Editing an antibody against a LexA repressor DNA-binding domain-containing protein

Our target is the LexA repressor DNA-binding domain-containing protein from an uncultured Polaribacter species.

Target sequence: MKKFNLTKKQLKLFNFIKKYIDENNMAPSYEEMKVGTGVSSKCLIFVKINQLQERGWIEKLPGKSRSIIIKV

Starting antibody, heavy and light variable chains, each numbered straight through from its first residue: VH: QVQLVQSGSELKKPGASVKVSCKASGYTSKYSFTNWVRQAPGQGLEWMGWIMVMFGEATYAQGFTGRFVFSLDTSVSTAYLQISSLKAEDTAVYYCARSRPRGYDSLYNFFIFEVWGQGTTVTVSS VL: DIQMTQSPSTLSASVGDRVTITCRASQSIDNSVAWYQQKPGKAPKLLIYKASSLQSGVPSRFSGSGSGTEFTLTISSLQPDDFATYYCQQYFDDEVTFGQGTKLEIK

Folding the sequences together gives this model.
Amino acid sequence: MKKFNLTKKQLKLFNFIKKYIDENNMAPSYEEMKVGTGVSSKCLIFVKINQLQERGWIEKLPGKSRSIIIKV
Amino acid sequence: QVQLVQSGSELKKPGASVKVSCKASGYTSKYSFTNWVRQAPGQGLEWMGWIMVMFGEATYAQGFTGRFVFSLDTSVSTAYLQISSLKAEDTAVYYCARSRPRGYDSLYNFFIFEVWGQGTTVTVSS
Amino acid sequence: DIQMTQSPSTLSASVGDRVTITCRASQSIDNSVAWYQQKPGKAPKLLIYKASSLQSGVPSRFSGSGSGTEFTLTISSLQPDDFATYYCQQYFDDEVTFGQGTKLEIK
């Protein structure tokens, strides 16, 4: 499983997701990720989530709420 | 297979407006992004931004946040670029472009442009 | 933000030559590079993505390499159909930047 480097913005989102899962035992919603990271739109969250998955840091089911899993 | 067909060339005077259409045919997805790319005469390619079907939201590259508006009409699978208050420097070929979906499509990158419209030439002259 | 600098700006070559076009990023972008071919009056055509992955339907004489900040597009044996302008593109984050282009001309 190959991981690629994250940008500062991608790392911020990844750390939010990791913390959220640790604290809540469930993945955050798109709206929670938007609010929690201060990103201006869910569209930009969607883009960054796909980048995190492409770079090997998460998996998700497309269109399915709270489906993000951290990849080790 | 996805094809993008753009509206025809336009000749405009400074101060007018233009609306370029980009109709998608074939397989489409609500996860699709339509990107707009400008190429002034004799110049290179310049990314203008994108609009996403799912949220109906647009993002504009720096320098395109004023007179340029992206929009969608999902009932006819068409994206639009509107340019208001046309200036001579808006003379260019305008392309729409997007990636091709694969499975849940967005798995590699929305900014790899696999499919391009044929381009629409907008000429602004007095 | 991320600048892409292509070299050379113009390249003259003969059919059968091996040619190499270089693109340099202003910061490390891993393998987030694509290459496009554009002929006069036509839309660009995708050749390479992820620095080295060949797009379906592109002849195998085209290849890409590089990671980090330096990337190359190579045509192993130039054909008449390959005389065109070539662009590199970065897509590392949520914005796109193209190189300024390299015009490949017949010698």
């Amino acid at each position: 499983m190959k991981k690629f480097n994250l940008t500062k913005k991608q790392l911020k989102l990844f750390n939010f997701i990791k913390k959220y899962i640790d604290e809540n035992n469930m993945a955050p919603s798109y709206e929670e990720m938007k609010v929690g990271t201060g990103v201006s739109s869910k569209c930009l969250i969607f883009v960054k989530i796909n980048q995190l998955q492409e770079r090997g840091w998460i998996e998700k089911l497309p269109g399915k709420s709270r489906s993000i899993i951290i990849k080790v | 297979q996805v094809q993008l067909v753009q509206s025809g060339s336009e000749l405009k005077k400074p101060g007018a407006s233009v609306k370029v259409s980009c109709k998608a045919s074939g397989y489409t997805s609500k996860y699709s992004f339509t990107n707009w790319v400008r190429q002034a005469p004799g110049q290179g390619l310049e990314w203008m931004g994108w609009i996403m079907v799912m949220f109906g939201e647009a993002t504009y590259a720096q320098g395109f946040t004023g007179r340029f508006v992206f929009s969608l009409d999902t009932s006819v699978s068409t994206a639009y670029l509107q340019i208001s208050s046309l200036k001579a420097e808006d003379t260019a070929v305008y392309y729409c472009a997007r990636s091709r979906p694969r499975g849940y499509d967005s798995l590699y990158n929305f900014f790899i442009f696999e499919v391009w419209g044929q381009g629409t030439t907008v000429t602004v002259s007095s | 933000d991320i600048q892409m600098t292509q070299s050379p700006s113009t390249l003259s070559a003969s059919v059968g030559d091996r040619v190499t076009i270089t693109c340099r990023a202003s910061q490390s972008i891993d393998n987030s590079v694509a290459w496009y071919q554009q002929k006069p009056g036509k839309a660009p055509k995708l050749l390479i993505y992820k620095a080295s992955s060949l797009q379906s339907g592109v002849p195998s004489r085209f290849s890409g390499s590089g990671s980090g900040t330096e990337f190359t597009l190579t045509i192993s044996s130039l054909q008449p159909d390959d005389f065109a302008t070539y662009y590199c593109q970065q897509y590392f984050d949520d914005e796109v930047t193209f190189g300024q282009g390299t015009k490949l001309e017949i010698k």

Every structure and every binding effect I describe today is a computer prediction; none of it has been measured.

1. The first mutant carries three heavy-chain swaps: Y31→R in CDR-H1, with Y104→Q and L107→P in CDR-H3. In the starting antibody, Y31 rests on the target's F46, Y104 rests on the target's P62, and L107 only grazes the target's N50 and E54. Judged against the running best, heavy Y31→R + Y104→Q + L107→P is predicted to confer no real change in binding to the target. R31 still reaches F46, Q104 still reaches P62, and P107 now sits against E54. With the main contacts kept, a flat result is perhaps unsurprising. The starting antibody stays the current lead.

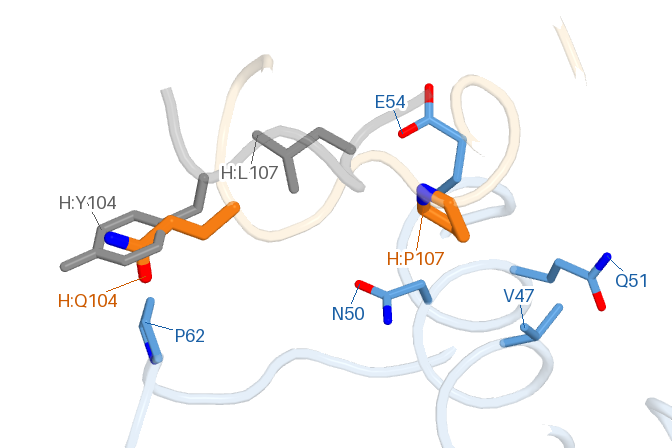
Close-up of heavy L107→P and Y104→Q near the target's V47, N50, Q51, E54 and P62, with the old side chains gray, the new ones orange and the target's residues blue. Only one of the repeated predictions is pictured each time, with dashes for its possible hydrogen bonds; some don't hold up in repeat predictions, and the text doesn't count them.

2. Next, one swap in each chain: heavy F33→L in CDR-H1 and light D30→N in CDR-L1. Heavy F33 lies against the target's C43, F46 and V47, while the side chain of light D30 hydrogen-bonds to the backbone of the target's N5. I'd call heavy F33→L + light D30→N a predicted winner for binding the target. L33 gives up most of its contact, keeping only a light touch on V47. N30 keeps the hydrogen bond and also settles against the target's F4 and N5. An uncharged amide may suit that spot better than an acid, but the two swaps came together, so neither earns the credit alone. This mutant is the new current lead.

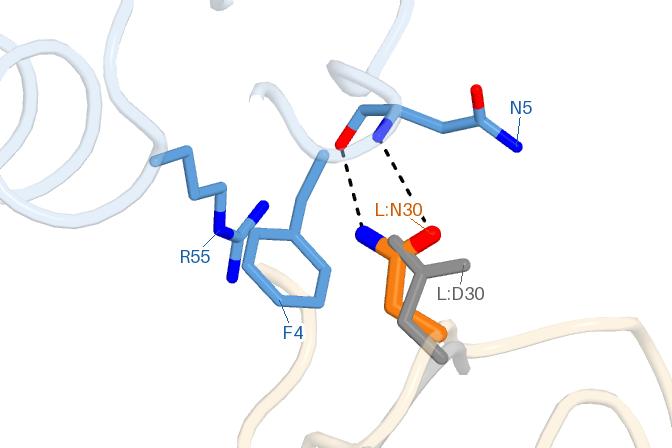
Close-up of light D30→N near the target's F4, N5 and R55.

3. Now a single swap in CDR-L3, light D94→E. In the current lead, D94 forms salt bridges with two target lysines, K9 and K48. The binder is changed by light D94→E, and what follows for binding is a predicted enhancement. E94 keeps the salt bridge to K48, lets go of K9, and picks up a hydrogen bond to the target's Q10 and contact with its V47. Its neighbor, light D93, loses several contacts, including its own salt bridge to K9. The charge is the same and the side chain is longer, so extra reach is the likely reason. We carry E94 forward.

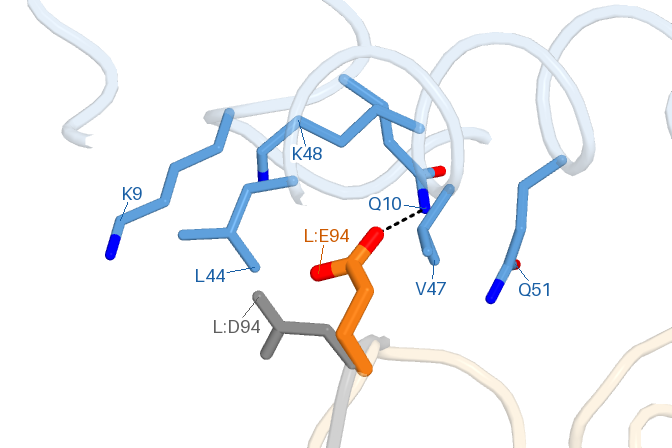
Close-up of light D94→E near the target's K9, Q10, L44, V47, K48 and Q51.

4. This mutant has three heavy-chain swaps: W50→M and M52→Y in CDR-H2, and Y108→N in CDR-H3. W50 covers the target's C43, L44 and V47, M52 sits on C43 and F46, and Y108 just brushes N50. Following heavy W50→M + M52→Y + Y108→N, the complex with the target is predicted to be much less stable. M50 loses L44, Y52 holds the same two residues as before, and N108 has no lasting contact. Heavy Y31 also comes away from F46, and heavy F110 from V47. Losing the broad tryptophan is a plausible cause, though the trio can't be pulled apart. The lead doesn't move.

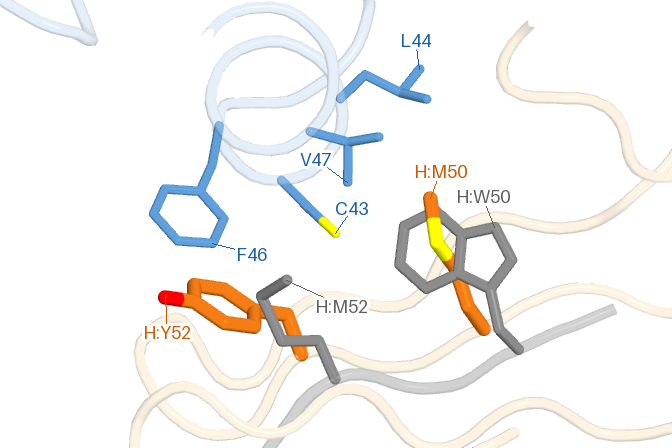
Close-up of heavy W50→M and M52→Y near the target's C43, L44, F46 and V47.

5. Here we have heavy Y31→D in CDR-H1, plus light S32→F and V33→L in CDR-L1. Y31 rests on the target's F46, S32 lightly meets the target's R55, and V33 has no steady contact. Judged against the running best, heavy Y31→D + light S32→F + V33→L is predicted to confer diminished binding to the target. Yet D31 still meets F46, and F32 gains contact with the target's F4, E54 and R55. One loss is the hydrogen bond from light E94 to Q10. An acid is a poor match for a greasy phenylalanine, which may count against D31, but the contacts don't settle it. The current lead stays.

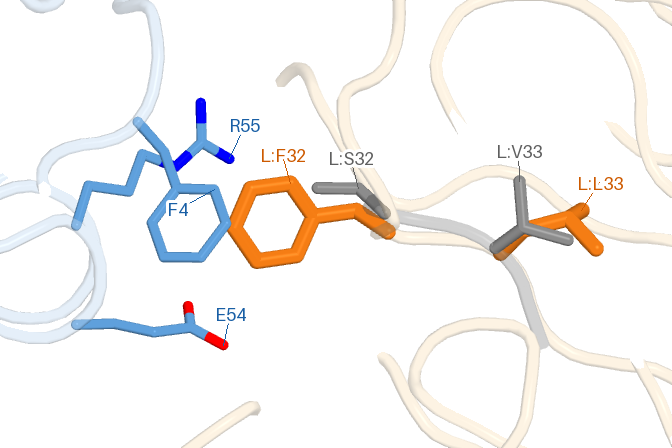
Close-up of light S32→F and V33→L near the target's F4, E54 and R55.

6. Three more heavy-chain swaps: L33→I in CDR-H1, M52→F in CDR-H2 and N109→D in CDR-H3. L33 only skims the target's V47, M52 sits on C43 and F46, and N109 hydrogen-bonds to E54. I'd call heavy L33→I + M52→F + N109→D a predicted winner for binding the target. I33 touches V47 as lightly as before. F52 covers C43 and F46 and now V47 too. D109 lets go of E54, as you might expect when one acid faces another. The aromatic ring at 52 is the likeliest help, but nothing here isolates it. All three swaps go into the new lead.

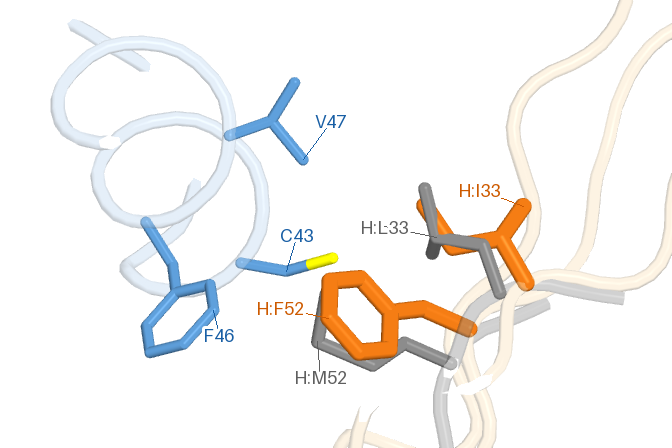
Close-up of heavy M52→F and L33→I near the target's C43, F46 and V47.

7. A single swap in CDR-H3, heavy Y104→A. In the current lead, this tyrosine has no steady contact with the target. The binder is changed by heavy Y104→A, and what follows for binding is, by prediction, no net effect. A104 does no more than skim the target's P62. A large side chain that wasn't holding anything can apparently be trimmed without much consequence. The lead keeps its tyrosine.

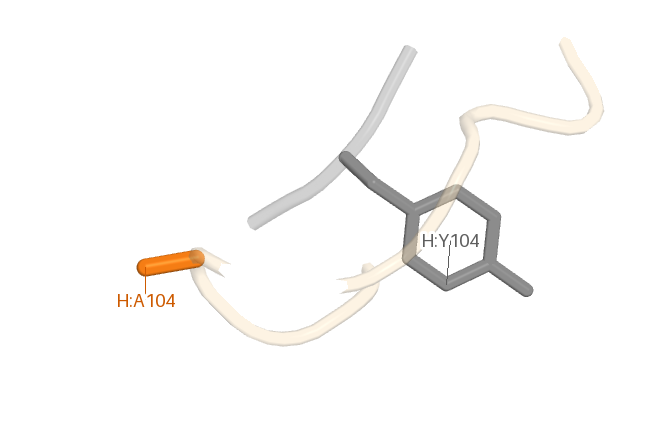
Close-up of heavy Y104→A, where no target residue is close enough to be drawn.

8. Now heavy D105→T in CDR-H3 together with light S32→R in CDR-L1. D105 lightly meets the target's Q53 and K60, and S32 lightly meets the target's R55. Following heavy D105→T + light S32→R, the complex with the target is predicted to be much less stable. The model can't place either new side chain reliably, so there are no new contacts to interpret. One reasonable suspicion is that R32 brings a positive charge toward R55, which is also positive. That is an inference, and the pair is not separated here. We stay with the current lead.

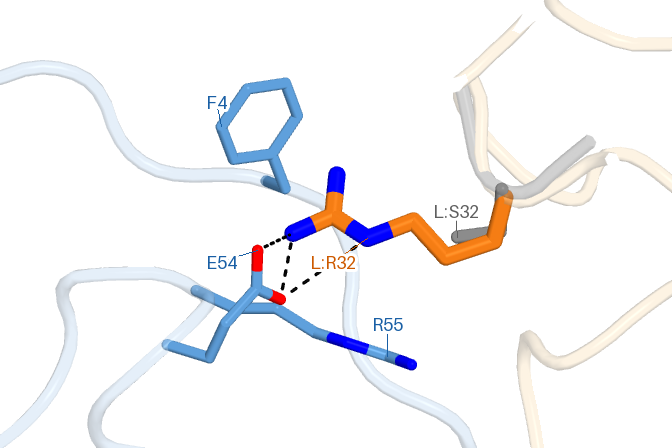
Close-up of light S32→R near the target's F4, E54 and R55.

9. One swap in CDR-L3, light F92→T. F92 lies against the target's N5, T7 and R55, and its backbone hydrogen-bonds to R55. Judged against the running best, light F92→T is predicted to confer strongly diminished binding to the target. T92 isn't idle: it still meets T7, its side chain hydrogen-bonds to R55, and its backbone bonds to Q10 and R55. But the contact with N5 is gone, and neighboring light E94 comes off V47 and K48. Because this swap stands alone, the loss belongs to it. The added hydrogen bonds seem not to replace the aromatic bulk. F92 stays in the lead.

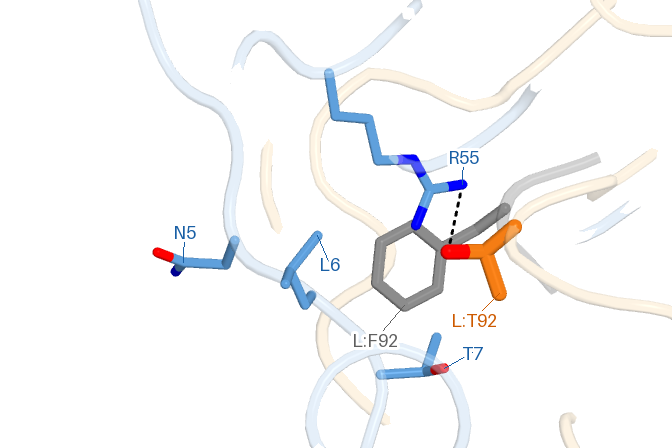
Close-up of light F92→T near the target's N5, L6, T7 and R55.

10. Over to CDR-L2 for light K50→R. The lysine barely meets the target's E54. I'd call light K50→R neutral for binding the target, as far as the prediction goes. R50 does form a salt bridge with E54, as opposite charges can, and still the ranking hardly shifts. The contacts don't explain why; the lesson is that a new salt bridge isn't automatically a predicted gain. The current lead keeps K50.

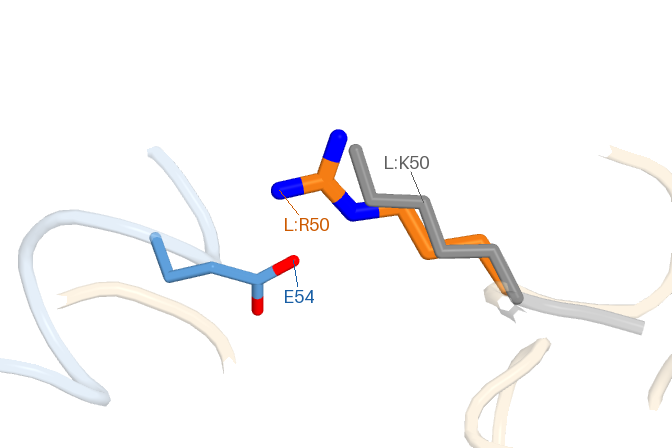
Close-up of light K50→R near the target's E54.

11. Two heavy-chain swaps: I33→M in CDR-H1 and L107→T in CDR-H3. I33 skims the target's V47, and L107 skims its N50. The binder is changed by heavy I33→M + L107→T, and what follows for binding is a predicted enhancement. M33 still only skims V47. T107 now rests on the target's E54, and heavy F110 recovers its contact with F46. A small polar side chain is a reasonable neighbor for a glutamate, but the gain belongs to the pair. This mutant takes over as the current lead.

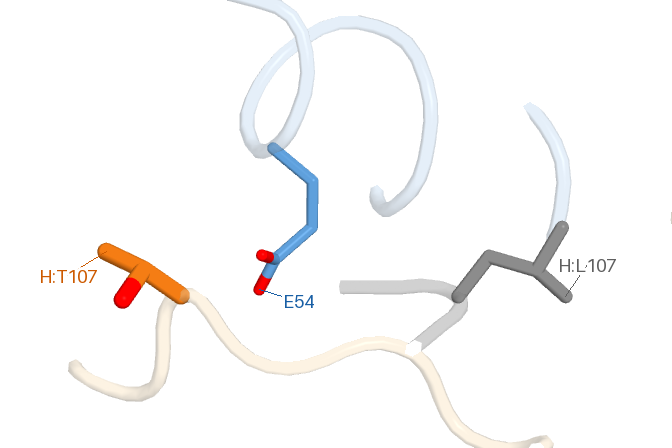
Close-up of heavy L107→T near the target's E54.

12. A single swap at that same CDR-H3 position, heavy T107→S. T107 rests on the target's E54. Following heavy T107→S, the complex with the target is predicted to be about equally stable. S107 hydrogen-bonds to E54 and leans on the target's Q53. Threonine and serine both carry a hydroxyl, so it makes sense that one can stand in for the other. The lead keeps T107.

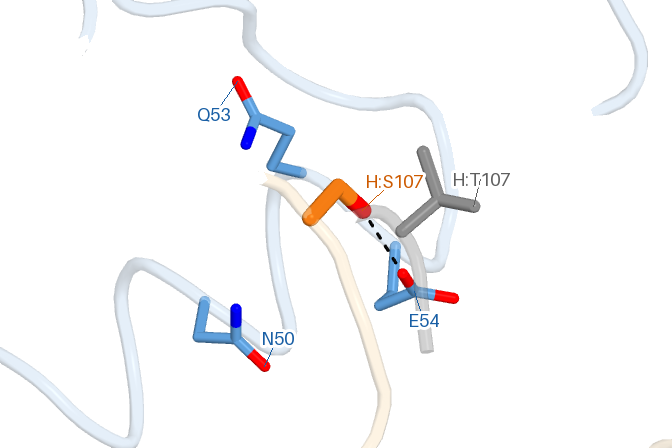
Close-up of heavy T107→S near the target's N50, Q53 and E54.

13. Now heavy E57→P in CDR-H2 with heavy D109→Y in CDR-H3. E57 hydrogen-bonds to the target's S41 and sits against C43, while D109 only brushes E54. Judged against the running best, heavy E57→P + D109→Y is predicted to confer strongly diminished binding to the target. P57 has no steady contact left, whereas Y109 gains one with E54. Proline's side chain can't make the hydrogen bond that glutamate made, which points toward position 57, though the pair leaves room for doubt. The lead is unchanged.

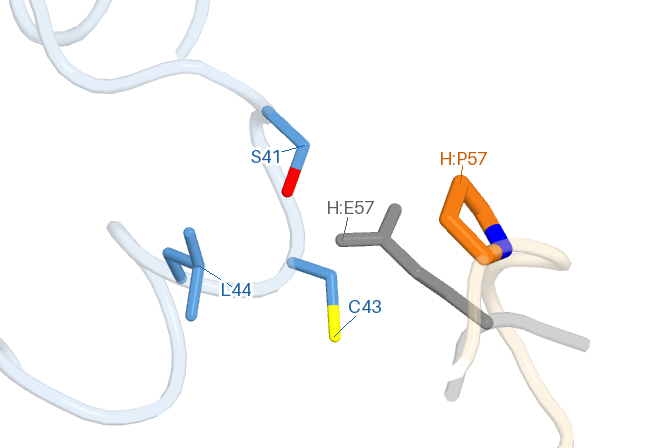
Close-up of heavy E57→P near the target's S41, C43 and L44.

14. Three swaps: heavy S106→G and D109→G in CDR-H3, and light E94→D in CDR-L3. S106 and D109 make only slight contacts, with the target's N50 and Q53 and with its E54. E94 holds Q10, V47 and K48. I'd call heavy S106→G + D109→G + light E94→D a heavy loser for binding the target, by prediction. D94 returns to salt bridges with K9 and K48 and loses Q10 and V47. That mirrors the third mutant in reverse, so the shorter acid probably contributes, but the two glycines may matter too. We keep the lead as it was.

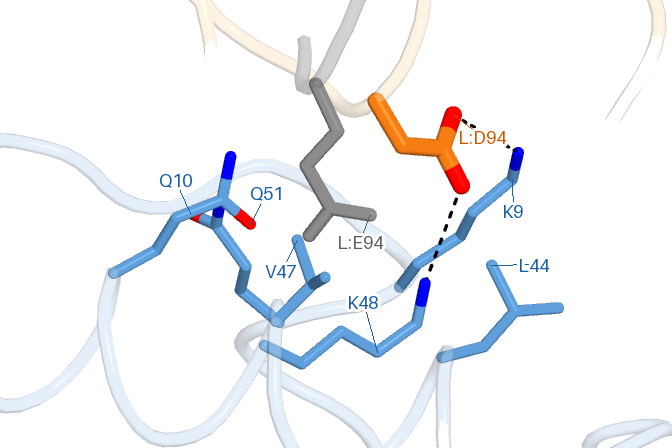
Close-up of light E94→D near the target's K9, Q10, L44, V47, K48 and Q51.

15. Three swaps within CDR-H3: heavy Y104→V, Y108→F and F110→R. Y104 skims the target's P62, Y108 skims N50 and E54, and F110 lies against F46 and N50. The binder is changed by heavy Y104→V + Y108→F + F110→R, and what follows for binding is a severe predicted impairment. V104 actually gains, touching F46, P62 and G63, with a backbone hydrogen bond to K60. R110 keeps F46 but loses N50. Putting a charge where an aromatic ring met F46 is the likeliest fault, though not a proven one. The lead holds.

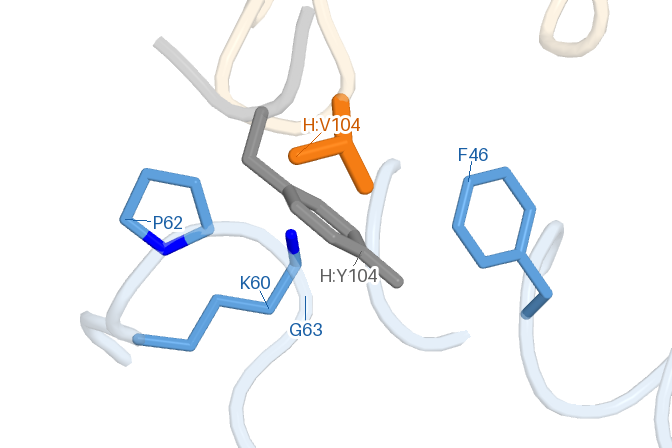
Close-up of heavy Y104→V near the target's F46, K60, P62 and G63.

16. Two CDR-H3 swaps, heavy D105→T and T107→L. D105 lightly meets the target's P62, and T107 rests on E54. Following heavy D105→T + T107→L, the complex with the target is predicted to be about equally stable. T105 has no steady contact, while L107 covers both Q53 and E54. This helps us reread two earlier mutants. D105→T is tolerated here, which shifts suspicion in the eighth toward light S32→R. And leucine at 107 costs little here, so threonine may not have driven the gain in the eleventh. The lead stays put.

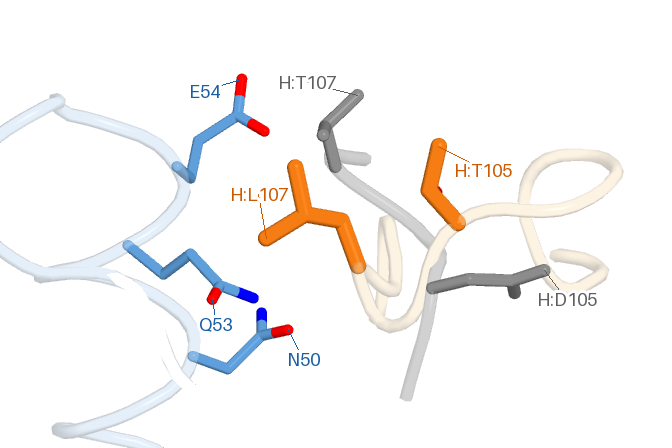
Close-up of heavy T107→L and D105→T near the target's N50, Q53 and E54.

17. A lone swap in CDR-H2, heavy M54→K. M54 has no steady contact with the target. Judged against the running best, heavy M54→K is predicted to confer no real change in binding to the target. K54 makes no steady contact either. Even a new positive charge seems to matter little at a position that doesn't engage the target. M54 remains in the lead.

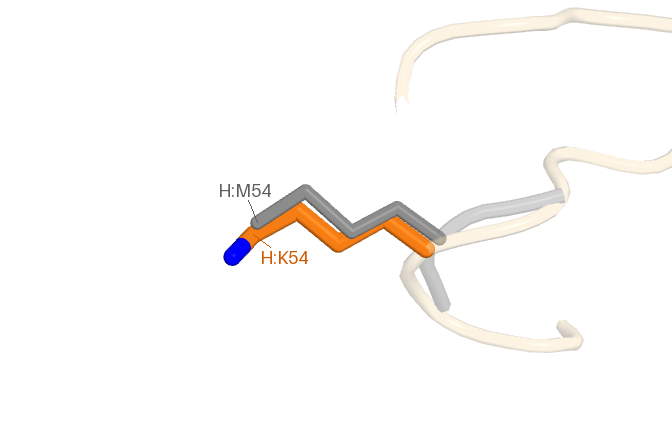
Close-up of heavy M54→K, where no target residue is close enough to be drawn.

18. Three swaps: heavy F55→Y in CDR-H2, with light F92→Y and E94→P in CDR-L3. F55 lies against the target's K42, C43 and F46; F92 meets T7 and R55; E94 holds Q10, V47 and K48. I'd call heavy F55→Y + light F92→Y + E94→P a heavy loser for binding the target, again by prediction. The whole pose shifts, and Y55 loses all its steady contacts. Y92 gains hydrogen bonds to N5, and P94 touches L44, V47, K48 and Q51, but proline carries no charge to pair with K48. That loss may contribute; the three can't be separated. The lead is kept.

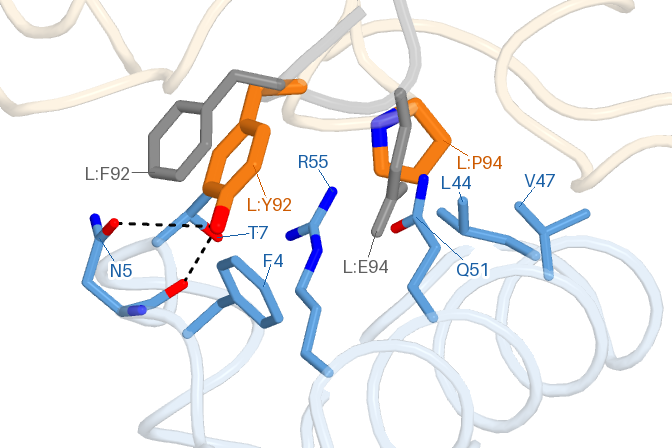
Close-up of light F92→Y and E94→P near the target's F4, N5, T7, L44, V47, Q51 and R55.

That was the last mutant, so the best design is the lead from the eleventh. Relative to the start it carries heavy F33→M, M52→F, L107→T and N109→D, plus light D30→N and D94→E, and it is predicted to bind far better than the starting antibody. Whether it really binds is unknown.

Final antibody, heavy and light chains: VH: QVQLVQSGSELKKPGASVKVSCKASGYTSKYSMTNWVRQAPGQGLEWMGWIFVMFGEATYAQGFTGRFVFSLDTSVSTAYLQISSLKAEDTAVYYCARSRPRGYDSTYDFFIFEVWGQGTTVTVSS VL: DIQMTQSPSTLSASVGDRVTITCRASQSINNSVAWYQQKPGKAPKLLIYKASSLQSGVPSRFSGSGSGTEFTLTISSLQPDDFATYYCQQYFDEEVTFGQGTKLEIK

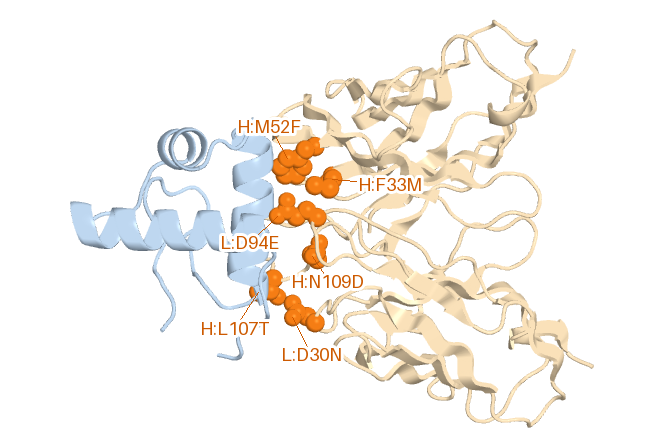
The whole final complex, with the target pale blue, the binder pale orange, and the side chains that differ from the start shown as orange spheres.

So what does this target want from a binder? On the heavy side, the predictions favor a greasy, largely aromatic surface over the target's C43, F46 and V47. W50, F52, F55, F110 and F111 supply it, and the mutants that shrank W50, put a charge at 110 or changed F55 all fell far back, though always in company. Size isn't everything: position 33 moved from phenylalanine to leucine, isoleucine and methionine in mutants that gained, while touching very little. Beside that patch, E57 offers a hydrogen bond to S41, and proline there looks risky.

On the light side, the clearest single results are at 92 and 94. Position 92 favors phenylalanine over threonine, and tyrosine is unproven because it came in a losing group. Position 94 favors glutamate, an acid long enough to reach Q10 and V47 while pairing with K48. Asparagine at 30 fits well beside F4 and N5, and a small residue at 32 looks safer than arginine or phenylalanine.

Some positions are forgiving. Heavy 54 and 104 and light 50 took lone swaps with little predicted effect, and heavy 107 accepts threonine, serine and probably leucine. The predictions favor spending effort on the aromatic patch and the lysine-facing acid, and not counting on an extra contact at the edge to improve binding.